A tryptophan on a helix of the target, a LAGLIDADG endonuclease from Hymenochaetaceae, stands between two phenylalanines in the site addressed here by a 63-residue minibinder. All structures and binding effects described below are computed predictions, not measurements.

Target sequence, possibly one domain of the protein: MTDYHKSIMIGLLLSDGHIQKRQHWNPRISLHQSIKNFEYLWSVFNILSVYCSNNPYLKKTIKRGKLIFSLEFQTRQLKSLNEIYKLFYIENNKIKSITFELFQYIDYIALAHWIMGDGAKRNKGVILCTDCFSIKEVVLLMNILLVKFNIKSTIHFDNNKARIFINKVELDKIKPFIKPYFVKRFLYKITY

Starting binder: MLEDFDRIMRLLDENDDPSSPRYKYMRRLAEVAKRIYKETNLGEDDGQGEADEAELDELQRNR

Predicted complex (target, then binder):
Amino acid sequence: MTDYHKSIMIGLLLSDGHIQKRQHWNPRISLHQSIKNFEYLWSVFNILSVYCSNNPYLKKTIKRGKLIFSLEFQTRQLKSLNEIYKLFYIENNKIKSITFELFQYIDYIALAHWIMGDGAKRNKGVILCTDCFSIKEVVLLMNILLVKFNIKSTIHFDNNKARIFINKVELDKIKPFIKPYFVKRFLYKITY
Amino acid sequence: MLEDFDRIMRLLDENDDPSSPRYKYMRRLAEVAKRIYKETNLGEDDGQGEADEAELDELQRNR
């Protein structure tokens, strides 16, 4: 498993991706996206297809009485994914968390996929949705952004959930390094 | 949004072997997804919803 693929997987798992481990089986990663984000899911599948046995598929679900179609693909269960699984799941804990070991894995590729998945344009900057993480974990992620990329961020609360805000000045510092990994559908998140 | 699907189909045509099973699958999936998007988000329901779901079910049996 290449470092490039690991970086993408880290960015996915900070955002829309899921990693699951069943008893007696190696972990697998899945990505689930709204049908309108077909381009993004296809671009990620194109890169990760070497780890997959099946093509992406459309799912039909009902949300708030409305029929919604979405796209999903899954990797095979892979021994090499145990390294990545341990970054997000502490031994005997089924709750996704952030550990300091993640510091070694977050690069511009991971950051690009994190923003594409969970970023929302706000003013001329970006908000990262961190609703599934504790405030301690959000602060850890903000420190990683500062130390690895020299970007400052702030916490914005919405519905009692901490979210990371990266303003225009700070976003401009990293834009040249993350833009090469962006699909056209999501370029609006990092352009002014 | 429909332009995004059309661009995706052009990228598939440019970057994949048109005889490959993966290309054929992904091309059809993109076409079905575009029609479903029109029906559910743009008010272009032409009565083909059951046929689109049947086509999707058939396509995905071989995914």

The target's F38, W42 and F45 form an aromatic ridge, flanked by a loop containing N55 and P56 and by strands bearing Y57, L58, L67 and F69. The binder initially lays its first two helices against the ridge and its third beside Y57 and L58.

Trial 1 introduces Y25I/E53Q, and predicted binding is reduced. The binder's Y25 had rested against target N55 and P56 and hydrogen-bonded to the P56 backbone, while its E53 paired with target K60. Isoleucine has no hydroxyl and glutamine no charge, so either loss could matter, but the variant's placement is too uncertain to tell.

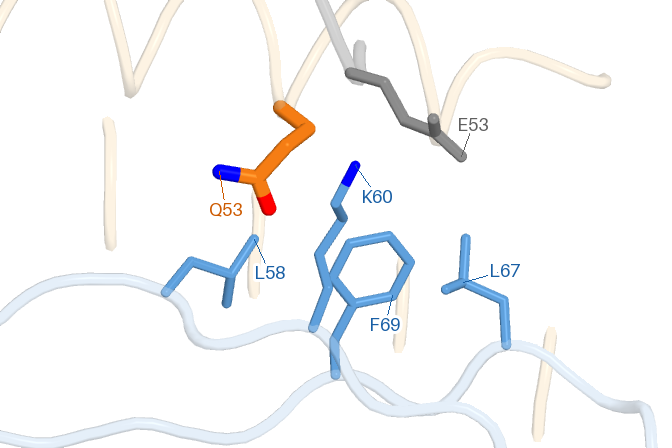
E53Q near target L58, K60, L67 and F69, with the old side chain in gray, the new one in orange and the target's residues in blue. Dashes in these pictures mark polar contacts in a single prediction; the text counts only contacts that most of the models share.

Trial 2, R22N/A30P/I36F, makes the modelled interaction much weaker and leaves no reliable placement. In the starting binder, R22 lies on target F45 and hydrogen-bonds to S49 and N55, A30 touches target F38, and I36 meets target I35 and F69. Asparagine lacks arginine's reach, proline may kink the second helix, and phenylalanine needs more room than isoleucine.

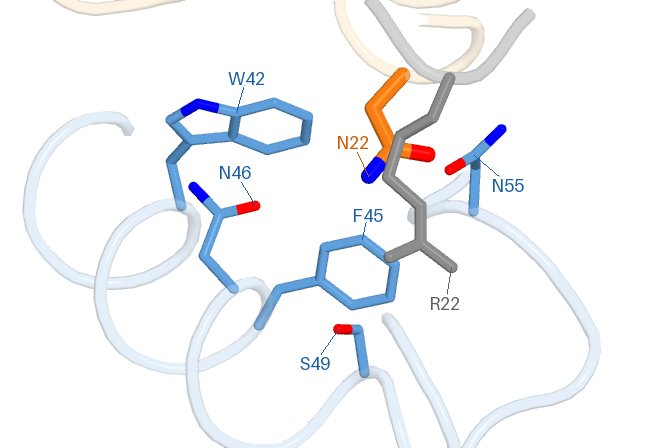
R22N with target W42, F45, N46, S49 and N55.

With F5S/R7E/L56E in trial 3, predicted binding is essentially unchanged. The binder loses the contact of F5 with target F38 and the salt bridge of R7 with target E39. It settles in a different orientation, where its E56 pairs with target R64 in place of the leucine's contact with target L58. The new arrangement may offset the losses, but the starting design remains the best design so far.

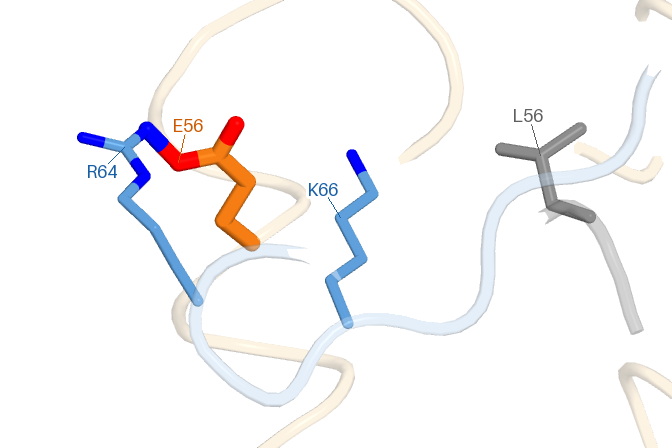
L56E with target R64 and K66, the old binder laid onto the new pose.

R22H/M26Q, in trial 4, is predicted to weaken binding greatly, and the variant cannot be placed with confidence. The binder's M26 had nestled among target F38, W42 and P56, a nonpolar setting that probably suits a glutamine amide poorly. Histidine at binder position 22 may also be too short to reproduce the arginine's hydrogen bonds.

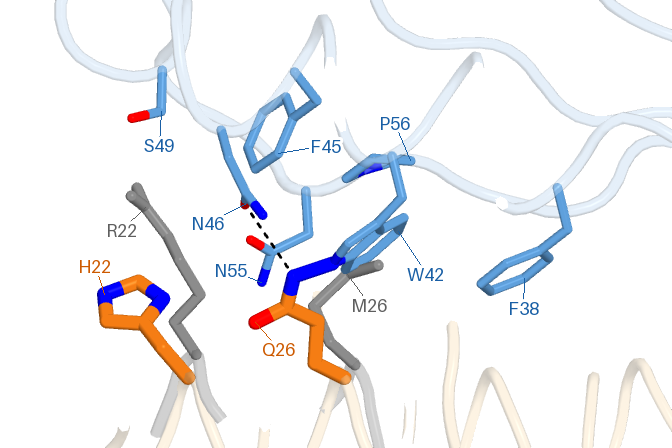
M26Q and R22H with target F38, W42, F45, N46, S49, N55 and P56.

Trial 5 tests F5A/L29E, and the modelled interaction gets weaker. Both original binder side chains leaned on target F38, with L29 also reaching target L58. The binder now sits differently, its A5 only grazing target I35 and its E29 only grazing target L58. Removing a ring and bringing a charge to a hydrophobic patch are both plausible costs.

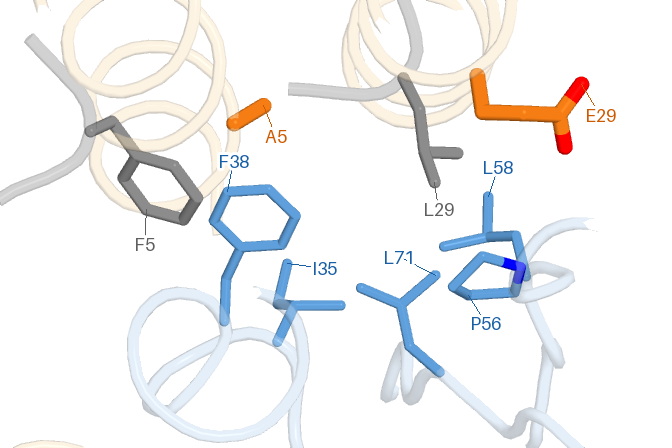
L29E and F5A with target I35, F38, P56, L58 and L71.

In trial 6, L29V/E31Q, predicted binding is greatly improved. The binder's V29 keeps the contact with target L58 but no longer reaches F38, and position 31 makes no lasting contact before or after. The binder shifts: its F5 leaves target F38 for I35 and F69, its D4 arrives at target I35 and K36, and its R7 parts from target E39. The smaller valine may allow a better seating, although a contribution from Q31 cannot be excluded. This variant becomes the best design so far.

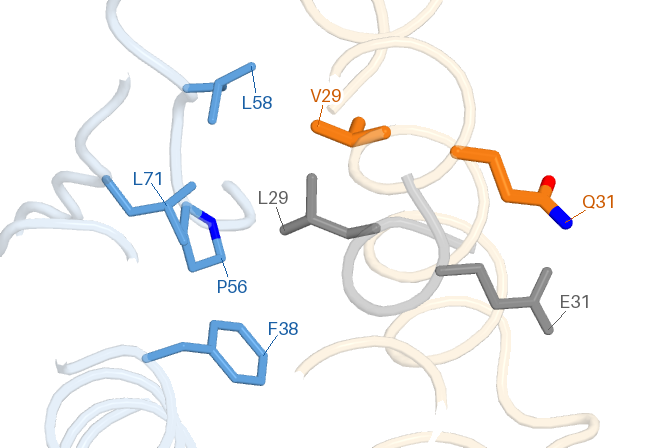
L29V and E31Q, shown with target F38, P56, L58 and L71.

Trial 7 adds A33M/E53D/Q60I and is predicted to weaken binding. The binder's M33 extends the alanine's contact with target F69 to I35 and L58, and its D53 preserves the salt bridge with target K60. Its I60 still touches target Y57 but cannot make the glutamine's hydrogen bond to the L58 backbone. That loss, or crowding by methionine, may outweigh the added packing.

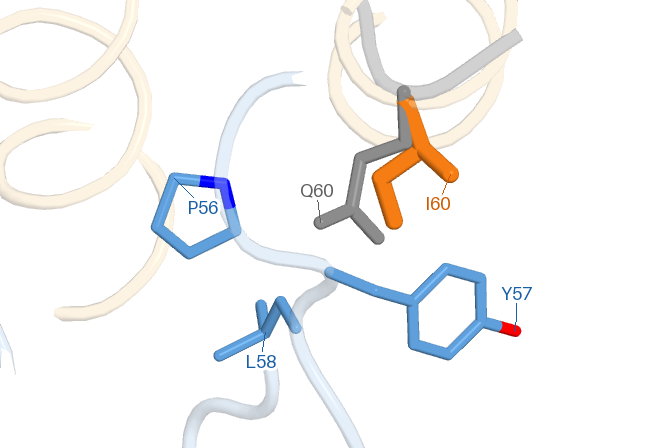
Q60I with target P56, Y57 and L58.

The modelled interaction gets much weaker with R22Q/L56A in trial 8. In the best design so far, the binder's R22 lies across target W42 and F45 and hydrogen-bonds to N46 and S49, whereas glutamine merely brushes this area. The binder's A56 also falls short of target L58. Arginine probably suits the ridge because its long chain and flat, charged tip can both cover aromatic rings and donate hydrogen bonds.

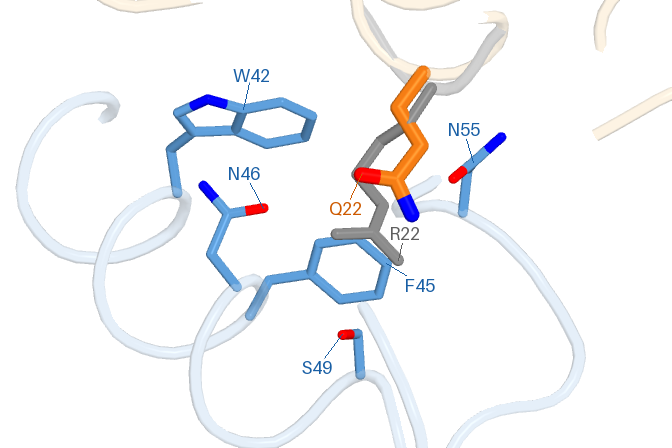
R22Q with target W42, F45, N46, S49 and N55.

Trial 9 applies L12I/V29L, and predicted binding is sharply reduced. The binder's I12 keeps target W42 but loses F38, while the restored L29 touches target F38, P56, L58 and L71. The binder slides back toward its starting arrangement, regaining the salt bridge from its R7 to target E39 and losing the contacts of its D4. This supports the idea that size at position 29 governs the seating, though L12I may share the cost.

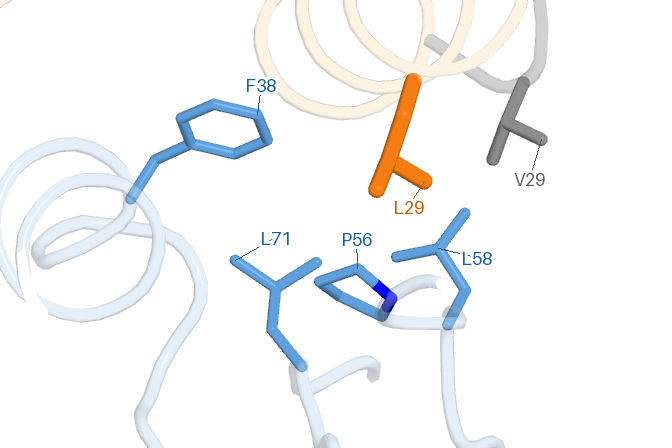
V29L with target F38, P56, L58 and L71.

F5Y/L56S, in trial 10, is predicted to weaken binding substantially. The binder's Y5 meets target I35 and F69 just as phenylalanine did, but its S56 loses target L58. As the binder shifts, its Y37 and N41 leave target F69 and L67, respectively. The missing leucine is a likely cause, although the added hydroxyl may also be unwelcome among nonpolar neighbors.

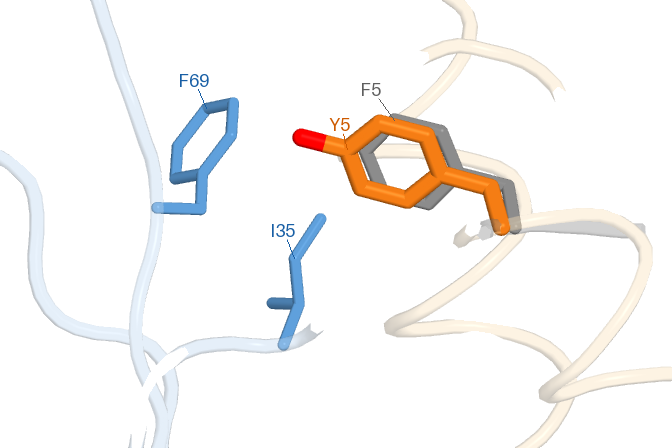
F5Y with target I35 and F69.

For D4W/Q60W/R63S in trial 11, predicted binding is reduced. The binder's W4 keeps the aspartate's neighbors, target I35 and K36. Its W60 trades the hydrogen bond to the target's L58 backbone for one to the N55 backbone. Its terminal R63 had lain along target N54, N55 and Y57, hydrogen-bonding to N55, whereas serine just touches N55. A looser hold on this loop may explain the result.

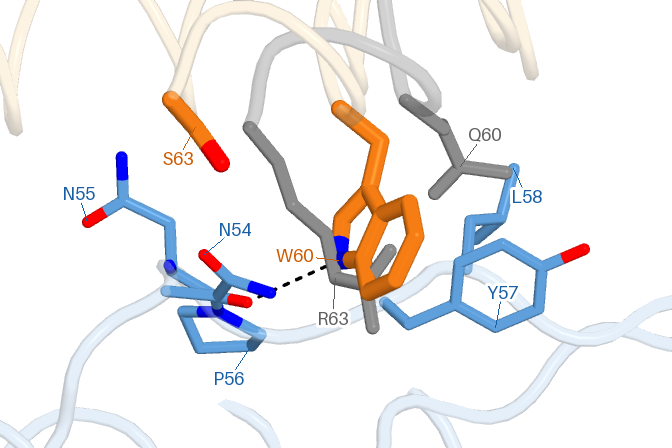
R63S and Q60W with target N54, N55, P56, Y57 and L58.

Trial 12 brings L12V/I36K/L56K, and the modelled interaction gets far weaker. The binder's V12 no longer reaches target F38 or W42, and its K56 loses target L58. At binder position 36, an isoleucine that skimmed target L67 and F69 becomes a lysine close to target K60. Lost hydrophobic packing and repulsion between like charges could both contribute as the binder shifts.

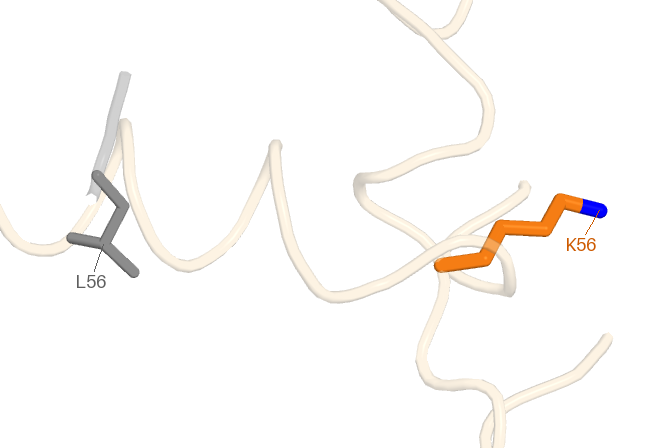
L56K, with the old binder laid onto the new pose and no target residue near enough to draw.

With I8K/L11I/L12A in trial 13, predicted binding is greatly reduced and no dependable arrangement emerges. All three original binder side chains pressed against target F38, with L11 also touching target E39 and L12 touching target W42. A charged lysine and a short alanine would probably cover these rings poorly, while the effect of L11I cannot be separated.

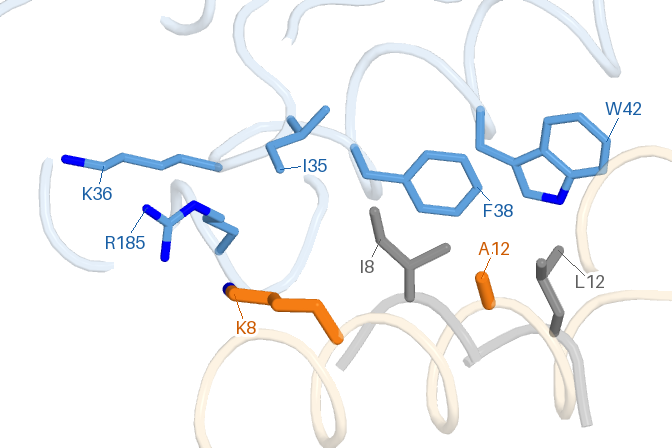
I8K and L12A with target I35, K36, F38, W42 and R185, the variant laid onto the earlier design's pose.

Trial 14, D4V/F5V/A33W, is predicted to weaken binding markedly. The binder's V4 stays beside target I35 and K36, but its V5 loses target I35 and F69. Its W33 spreads over target I35, L58 and F69, while its M26, T40 and N41 lose contacts with target P56, L67 and K66, respectively. The large ring may prop the second helix away from the surface.

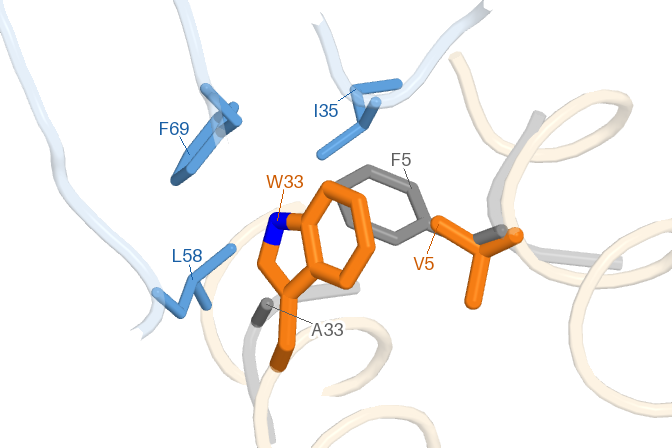
A33W and F5V with target I35, L58 and F69.

In trial 15, R7E/L11I/T40V, the modelled interaction gets stronger. The binder's E7 makes no steady contact, but it removes a positive charge from beside target R185. Its I11 retains target F38 and E39, and its V40 presents a wholly nonpolar side chain to target L67, where threonine had rested. The binder's D4 also gains a salt bridge with target K36, and its I8 reaches target I35. Relief of repulsion and a better hydrophobic match are both plausible reasons. All three changes carry forward in the best design so far.

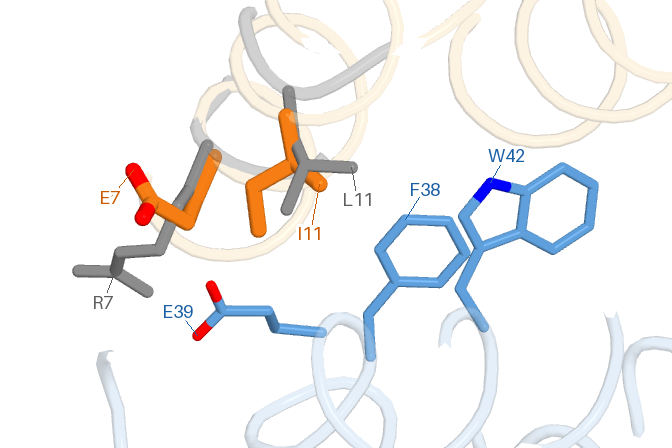
L11I and R7E, shown with target F38, E39 and W42.

Trial 16 tries F5Y/L12P, and predicted binding is reduced by a wide margin, with the binder's position left uncertain. Its F5 had contacted target I35 and F69, and its L12 target F38 and W42. Proline removes the leucine side chain and probably distorts the first helix, so little can be concluded about tyrosine.

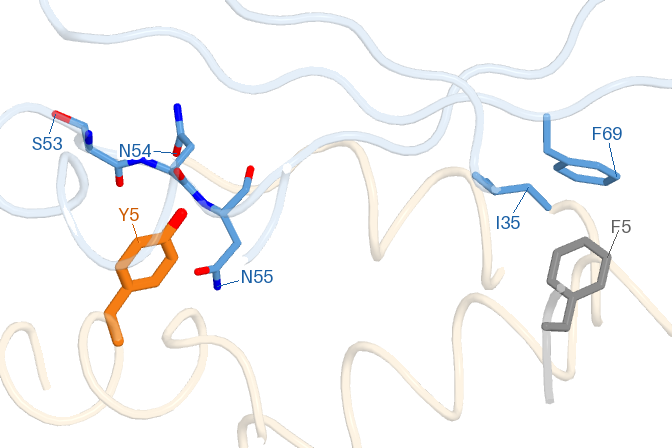
F5Y with target I35, S53, N54, N55 and F69, the variant laid onto the earlier design's pose.

I8V/L56T, in trial 17, gives a weaker modelled interaction. The binder's V8 still meets target I35 and F38, but its T56 only skims target L58. Both replacements are smaller, so thinner hydrophobic coverage is a reasonable explanation.

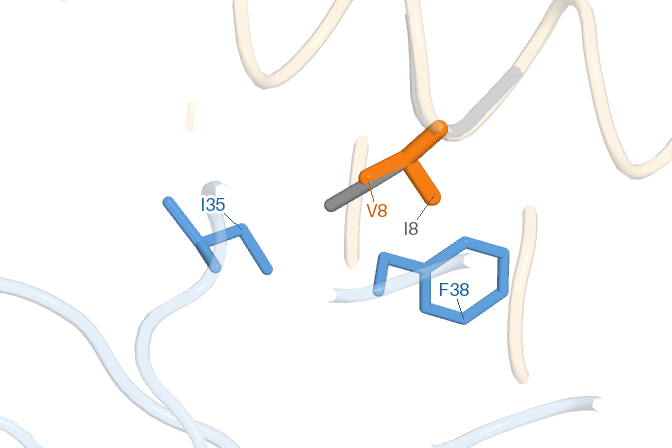
I8V with target I35 and F38.

The best design overall is that of trial 15, which differs from the start by R7E/L11I/L29V/E31Q/T40V. Its predicted binding is greatly improved, and its interface is modelled with confidence.

Final binder: MLEDFDEIMRILDENDDPSSPRYKYMRRVAQVAKRIYKEVNLGEDDGQGEADEAELDELQRNR

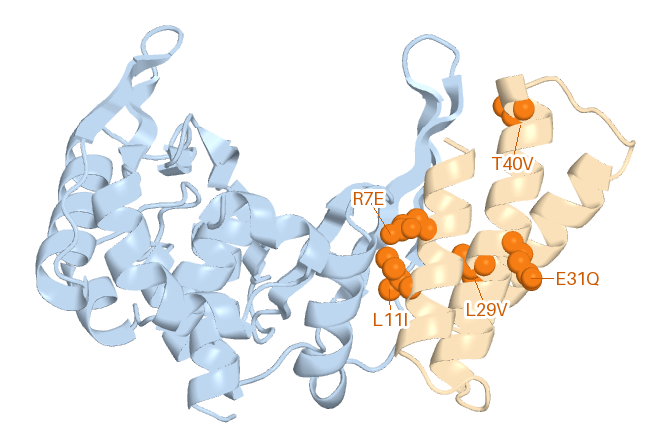
The whole final complex, with the target in pale blue, the binder in pale orange and side chains that differ from the start as orange spheres.

Because every trial combines changes, preferences at single positions remain inferences. The predictions favor hydrophobic cover for target F38 and W42, supplied by binder I8, I11, L12 and M26, with binder R22 lying across target W42 and F45 and hydrogen-bonding to S49. Every variant replacing L12 or R22 has much weaker predicted binding. Around target I35, L58, L67 and F69, the favored binder side chains are nonpolar and matched to the space: aromatic F5, compact V29, A33 and V40, and the longer L56.

At the edges, the predictions favor hydrogen bonds from binder Y25, Q60 and R63 to the target backbone between N55 and L58, and acidic residues at binder positions 4 and 53 opposite target K36 and K60. They argue against positive charge near target K60 or R185, proline within the binding helices, short or polar side chains against the aromatic ridge, and extra bulk at binder positions 29 and 33, where additional contacts accompany weaker predicted binding.